User: The target is a helix-turn-helix protein from Streptococcus.

Target sequence: MNLDKKVANRIFKLRQELNLTQEKLAEYSDIDVSSIAKIERGERANIKINTLEKILNGLQISATKFFDFENVTTKELIMERLNNKLKNEPDEKSLEYLQLFEQIIDISKK

Starting minibinder: GPALTEIEPLLIFLEAIDFDQAGGDAPAFRRLAERLARRFAGSPRKRRELRAILKLIARSPRRDEPEKSREEEREVDRVFA

Backbone model:
């Protein structure tokens, strides 16, 4: 699979894993929803770097993680986002958030 | 209808951290609850689970003000009425 197809598939997968519509990703990226749709379908060869940068900003992912096509699972993406939110918090506050998360998981397990 | 997936509670949790770090008040909590309902409560079961999660967030000890917690619980009730 060539690079433009890998990029298209990666954008689609990450958007789906983040539970975003194409409309919401386009909004967050400041680009047309039709452009998101065409890119994801592989109908846009030669995606400009500026366009890709906007999409990465809308996905809130670093370029390093985006291009790591073989290693990023949904859990790894979420753990990176969680780490970024907690890295400047005192340990006590981070523990409070993680205890809340445990309780949330218990609800979801029925 | 389907329950929340394994990933959706994680995404909701990330939103809750953002809200808490921003220091939001009860009107802001209602807006959070409305946004999450539009995004995640596409079935009756998902709606019930999201309501329970938002009640838990409103009761969180990190909030430290009982009246604020009660106001946020009332906002959840309004959103899911």
């Amino acid at each position: 699979m060539n690079l433009d197809k890998k990029v298209a598939n990666r954008i689609f997968k990450l958007r789906q894993e983040l539970n975003l519509t194409q409309e919401k990703l386009a909004e967050y990226s400041d680009i047309d929803v039709s452009s998101i749709a065409k890119i994801e379908r592989g109908e846009r060869a030669n995606i400009k770097i500026n366009t890709l940068e906007k999409i990465l900003n809308g996905l809130q992912i670093s370029a390093t993680k985006f291009f790591d096509f073989e290693n990023v699972t949904t859990k790894e993406l979420i753990m990176e986002r969680l780490n970024n939110k907690l890295k400047n918090e005192p340990d006590e506050k981070s523990l409070e958030y993680l205890q809340l998360f445990e309780q949330i998981i218990d609800i979801s397990k029925k | 209808g389907p329950a929340l997936t394994e990933i959706e509670p994680l995404l909701i949790f990330l939103e809750a951290i953002d809200f808490d770090q921003a220091g939001g008040d009860a009107p802001a909590f209602r807006r959070l609850a409305e946004r999450l309902a539009r995004r995640f409560a596409g079935s009756p079961r998902k709606r019930r689970e999201l309501r329970a999660i938002l009640k838990l967030i409103a009761r969180s000890p990190r909030r430290d003000e009982p009246e604020k917690s009660r106001e946020e619980e009332r906002e959840v009730d309004r959103v899911f009425a």

All structures and binding effects here are computational predictions, not experimental measurements.

What does L56S, in the binder's third helix, do?

Reply: This variant is expected to be a much weaker binder than the starting design, which remains the reference. Binder Leu56 lies against target Leu100, Gln103, Ile104 and Ile107, whereas with serine no reliable binding arrangement emerges. A short, polar side chain probably cannot cover this largely hydrophobic patch.

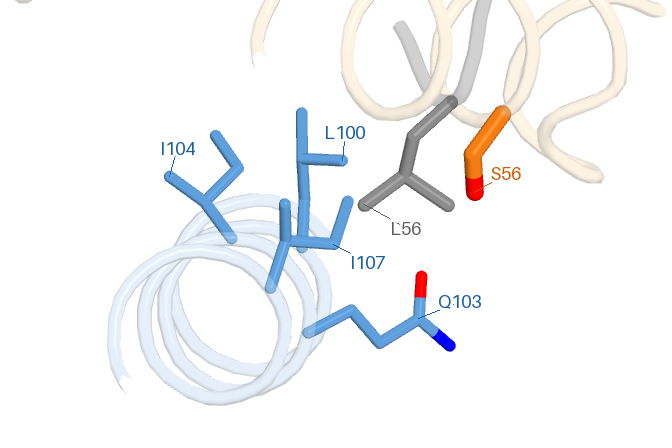
L56S overlaid on the reference pose, with the old side chain in gray, the new one in orange, and target Leu100, Gln103, Ile104 and Ile107 in blue. Dashes in these pictures mark polar contacts in a single prediction; the discussion ignores those that don't recur across predictions.

User: What about F13L in the first helix together with F40L in the second?

Reply: The pair is predicted to be neutral and is not kept. Binder Phe13 touches target Leu82, Tyr97, Leu100, Phe101 and Ile104; the smaller leucine gives up Tyr97 and Ile104. Binder position 40 makes no lasting target contact with either residue. The aromatic ring at position 13 may therefore be dispensable, though the mutations are not separated here.

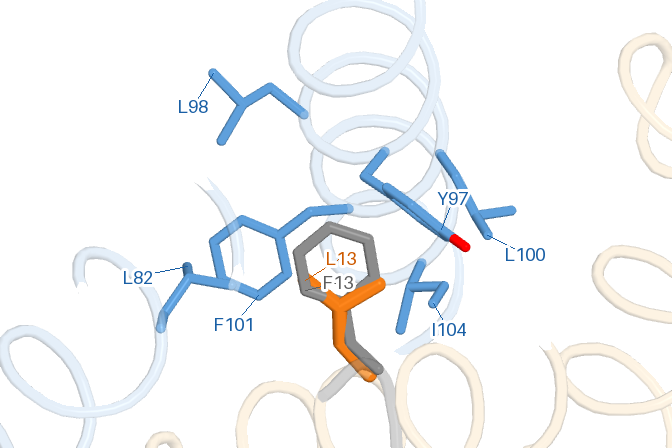
F13L among target Leu82, Tyr97, Leu98, Leu100, Phe101 and Ile104.

User: How does I53W in the third helix fare?

Reply: It is predicted to be severely damaging. Binder Ile53 nestles against target Ile104 and Ile107, but the tryptophan variant cannot be placed on the target with confidence. Its broad, rigid ring plausibly needs more room than these isoleucines leave.

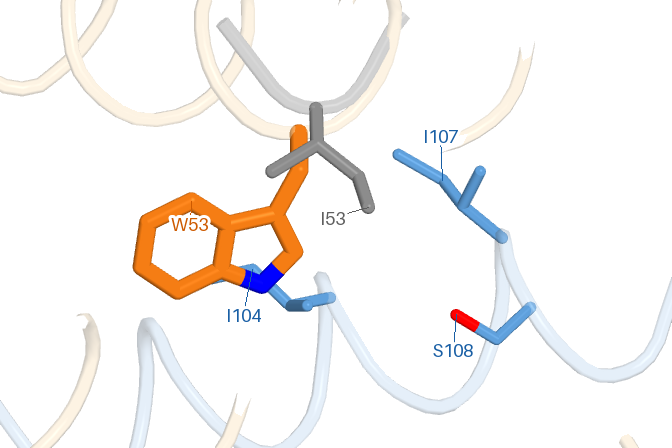
I53W superimposed on the reference pose beside target Ile104, Ile107 and Ser108.

User: And E8R with D18Y, both in the first helix?

Reply: This variant comes out far behind in the prediction, with no dependable docking position. In the reference, binder Asp18 forms a salt bridge with target Lys85, while binder Glu8 has no persistent partner. Losing that bridge could explain the result, but both mutations also make the binder more positive, and neither can be blamed alone.

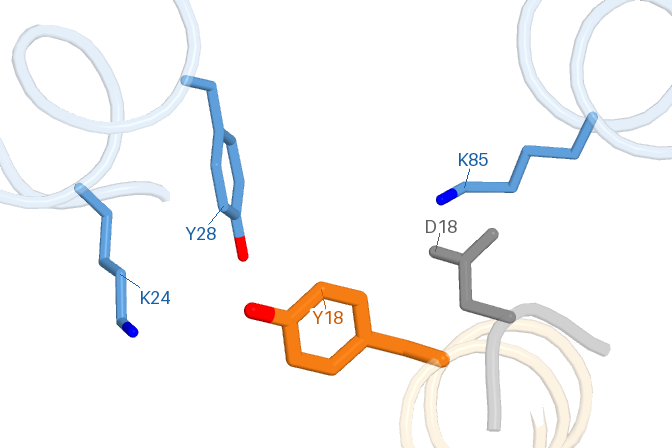
D18Y shown with target Lys24, Tyr28 and Lys85.

User: What happens with I53V?

Reply: The mutation is predicted to be strongly deleterious, so Ile53 stays. Valine keeps isoleucine's branching and is just one carbon smaller, yet the binding mode becomes uncertain. Taken with the tryptophan result, this suggests that the fit against target Ile104 and Ile107 is sensitive to both lost and added volume.

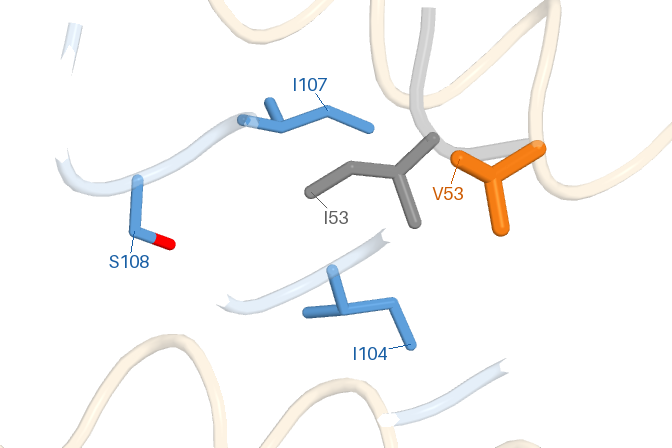
I53V next to target Ile104, Ile107 and Ser108.

User: What is the effect of I17M in the first helix?

Reply: It is predicted to be tolerated, with no gain that would change the reference. Binder Ile17 rests on target Lys85 and Tyr97. The longer, flexible methionine keeps those partners and also reaches Leu82 and Leu86. The cost of ordering a flexible side chain may offset the extra packing.

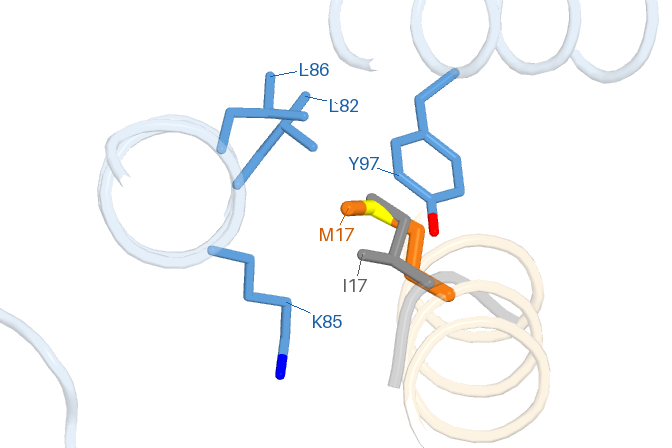
I17M with target Leu82, Lys85, Leu86 and Tyr97.

User: And R39Y, in the second helix?

Reply: A far weaker binder is expected. Binder Arg39 only grazes target Asn19, yet the tyrosine variant has no well-defined placement on the target. So slight a contact does not explain so large a loss.

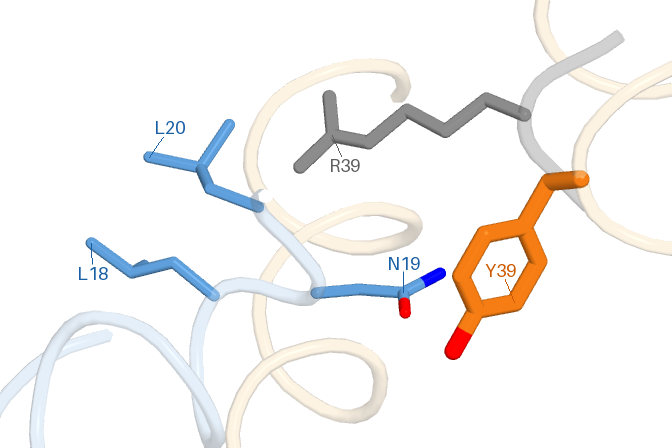
R39Y overlaid on the reference pose near target Leu18, Asn19 and Leu20.

User: How does F13T compare?

Reply: It comes out ahead in the prediction and becomes the new reference. Where binder Phe13 spreads across target Leu82, Tyr97, Leu100, Phe101 and Ile104, threonine retains only Phe101. Meanwhile, binder Pro9 gains contact with target Ile105. One reading is that a compact side chain lets the first helix settle more comfortably, even though that residue itself touches less of the target.

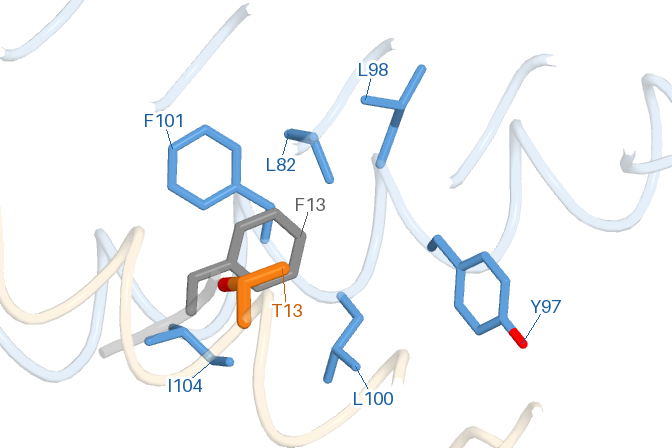
F13T surrounded by target Leu82, Tyr97, Leu98, Leu100, Phe101 and Ile104.

User: From there, what do T13V and D20W do together in the first helix?

Reply: They come out about level in the prediction, and neither is carried forward. Valine, similar in shape to threonine, still touches target Phe101. Binder Asp20 makes a salt bridge with target Lys93 and a hydrogen bond to Tyr97; tryptophan gives up these polar links, stays against Tyr97 and reaches Leu100.

Elsewhere, binder Glu6 picks up target Lys75, and binder Leu11 and Arg39 engage target Leu18. However, binder Pro9 loses target Ile105, and binder Leu56 and Ile57 lose target Leu100. The gains and losses may simply cancel.

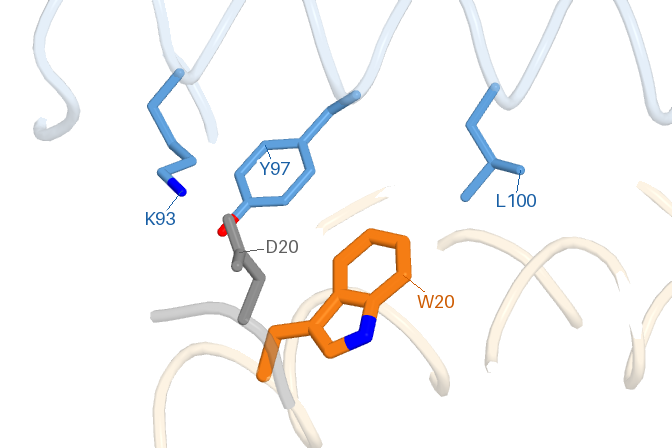
D20W beside target Lys93, Tyr97 and Leu100.

User: What about A52E in the third helix?

Reply: The change is predicted to be neutral, so alanine stays. Both side chains touch target Ile107, and binder Arg39 now rests against target Asn19. Glutamate can probably offer its carbon stem to the isoleucine while leaving its charge in water.

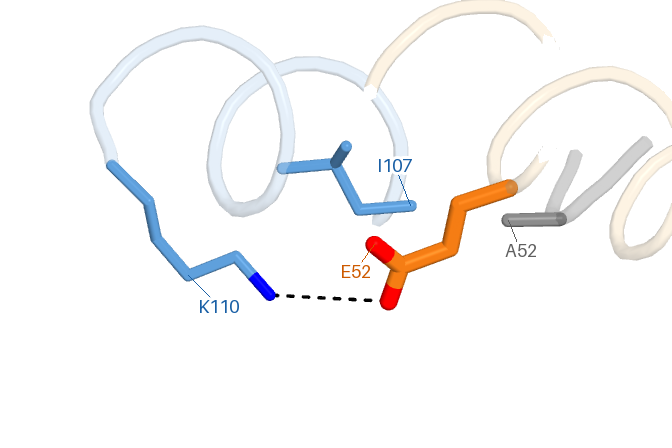
A52E near target Ile107 and Lys110.

User: And P61L, also in the third helix?

Reply: This mutation is predicted to be beneficial and joins F13T in the reference. Binder Pro61 merely brushes target Lys93, and leucine is similarly light on target Tyr97 and Leu100. Nearby, binder Leu56 and Ile57 gain contact with target Ile107 and Ile104, respectively, although binder Arg45 loses its hydrogen bond to the backbone of target Lys110. The benefit may be indirect: proline disrupts helical hydrogen bonding, so replacing it could seat the helix better.

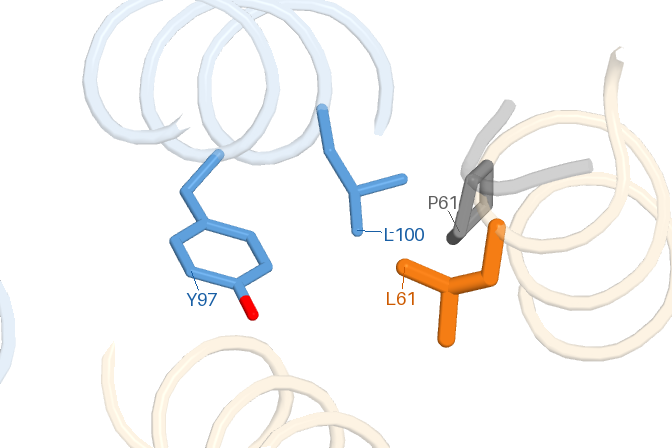
P61L with target Tyr97 and Leu100.

User: What does T13W do?

Reply: It falls far behind the reference in the prediction. Binder Thr13 touches just target Phe101, while tryptophan adds Leu82, Tyr97, Leu98, Leu100 and Ile104, plus a hydrogen bond to the Tyr97 backbone. Binder Leu10, however, loses target Met79. The bulky ring may act as a wedge, making contacts of its own at the expense of the surrounding fit.

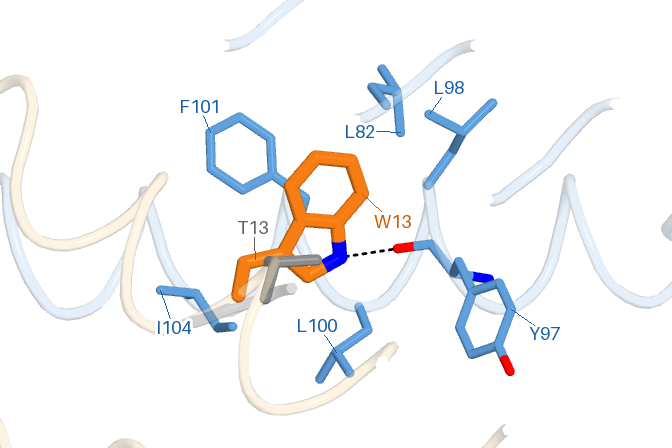
T13W among target Leu82, Tyr97, Leu98, Leu100, Phe101 and Ile104.

User: How about I53F?

Reply: The variant is expected to be a weaker binder. Phenylalanine keeps the contacts with target Ile104 and Ile107 and extends to Ser108. Binder Leu11, Thr13 and Leu14 gain contacts too, but binder Pro9, Leu10 and Leu56 part from target Ile105, Met79 and Leu100, respectively. Accommodating the ring seems to shift both contacting helices.

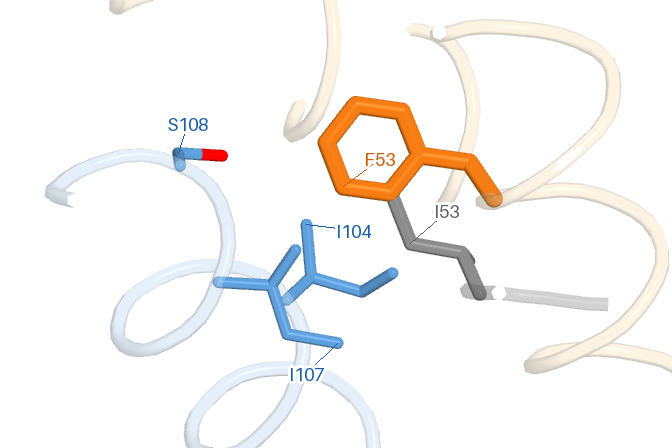
I53F beside target Ile104, Ile107 and Ser108.

User: And I53L?

Reply: It is predicted to be deleterious, and the reference keeps isoleucine. Leucine has the same volume but branches farther from the backbone; it only skims target Ile104 and misses Ile107. Binder Leu10, Thr13 and Leu14 find new partners, while the contacts lost with I53F disappear again. Shape, as well as size, appears to matter here.

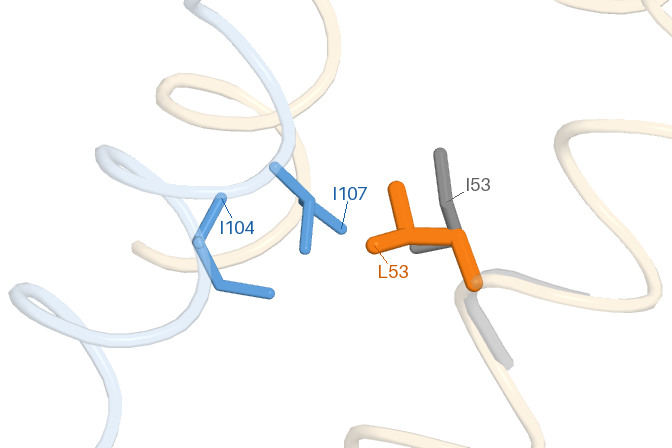
I53L with target Ile104 and Ile107, the reference binder superimposed on the variant's pose.

User: What comes of L10M in the first helix?

Reply: Methionine is predicted to be tolerated, but brings no advantage and is not adopted. Binder Leu10 sits against target Ile78, Met79, Leu82 and Phe101, and methionine trades Leu82 for Lys75. Binder Glu6 also meets target Lys75, and binder Arg45 regains its bond to the backbone of target Lys110. This site seems to accept either hydrophobic chain.

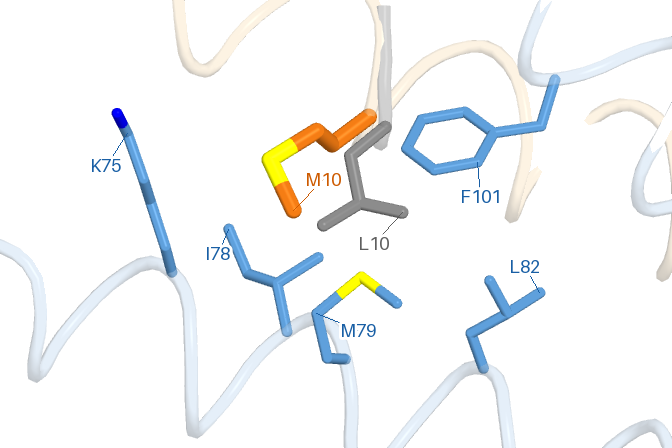
L10M among target Lys75, Ile78, Met79, Leu82 and Phe101.

User: How does T13D turn out?

Reply: It is predicted to be highly damaging, leaving no trustworthy bound arrangement. Binder Thr13 lies against target Phe101 in hydrophobic surroundings. Aspartate is also small, but burying its charge there would probably be costly, whereas threonine is uncharged and offers a methyl group.

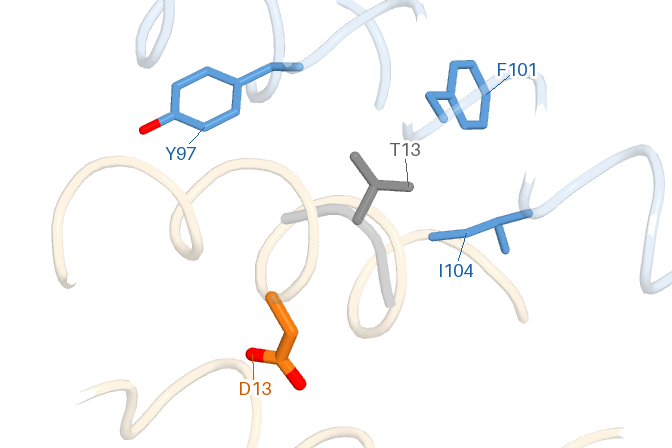
T13D overlaid on the reference pose with target Tyr97, Phe101 and Ile104.

User: What about P9A in the first helix with E49Q in the third?

Reply: Together they are predicted to be advantageous, and both enter the reference. Binder Pro9 touches target Ile104 and Ile105, while alanine keeps only Ile105. Binder Glu49 hardly reaches target Ile107 and Ser108, but glutamine hydrogen-bonds to their backbone and leans on Ser108. Binder Arg45 also recovers its bond to the backbone of target Lys110.

Unlike glutamate, glutamine can donate hydrogen bonds to the carbonyls exposed at a helix end, and alanine generally suits a helix better than proline. Either could contribute, since no variant separates them.

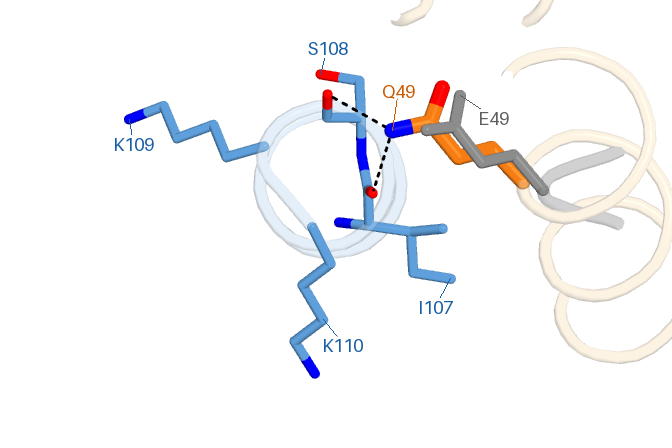
E49Q beside target Ile107, Ser108, Lys109 and Lys110.

User: Which design is best overall?

Reply: The one carrying P9A, F13T, E49Q and P61L, which is expected to be a much stronger binder than the starting design.

Its sequence: GPALTEIEALLITLEAIDFDQAGGDAPAFRRLAERLARRFAGSPRKRRQLRAILKLIARSLRRDEPEKSREEEREVDRVFA

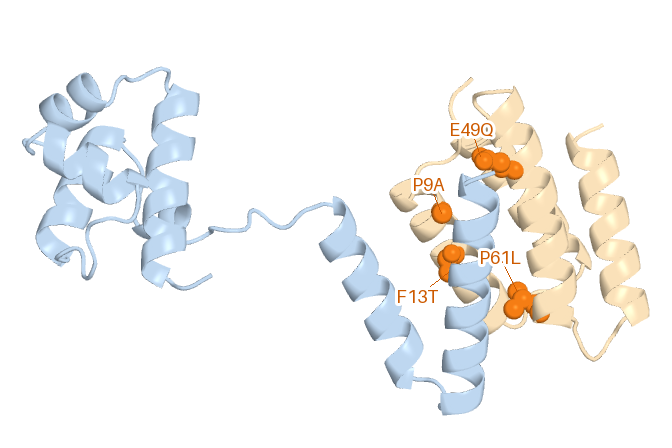
The whole final complex, with the target in pale blue, the binder in pale orange and side chains that differ from the start as orange spheres.

User: What does this target want from a binder?

Reply: The predictions favor a closely fitted hydrophobic face formed by the first and third helices. Binder Ile53 and Leu56 cover the patch around target Ile104 and Ile107, with isoleucine preferred over every replacement tried at position 53. Binder Leu10, Leu14 and Ile17 line the surface that includes target Ile78, Leu82, Tyr97 and Phe101; methionine is tolerated at binder position 10 or 17. Binder position 13 does best with a small, uncharged residue such as threonine.

Polar contacts border this face in the favored model. Binder Glu6, Asp18, Asp20 and Arg63 pair with target Lys75, Lys85, Lys93 and Glu96, respectively, while binder Arg45 and Gln49 bond to the backbone at the target's C-terminal end. Leucine is favored over proline at binder position 61, as is the combination of Ala9 and Gln49 over the original pair.

In the binder, the predictions argue against serine at 56, reshaping Ile53, tryptophan or aspartate at 13, tyrosine at 39, and E8R combined with D18Y. They favor side chains that fit the available space over those that merely touch more of the target.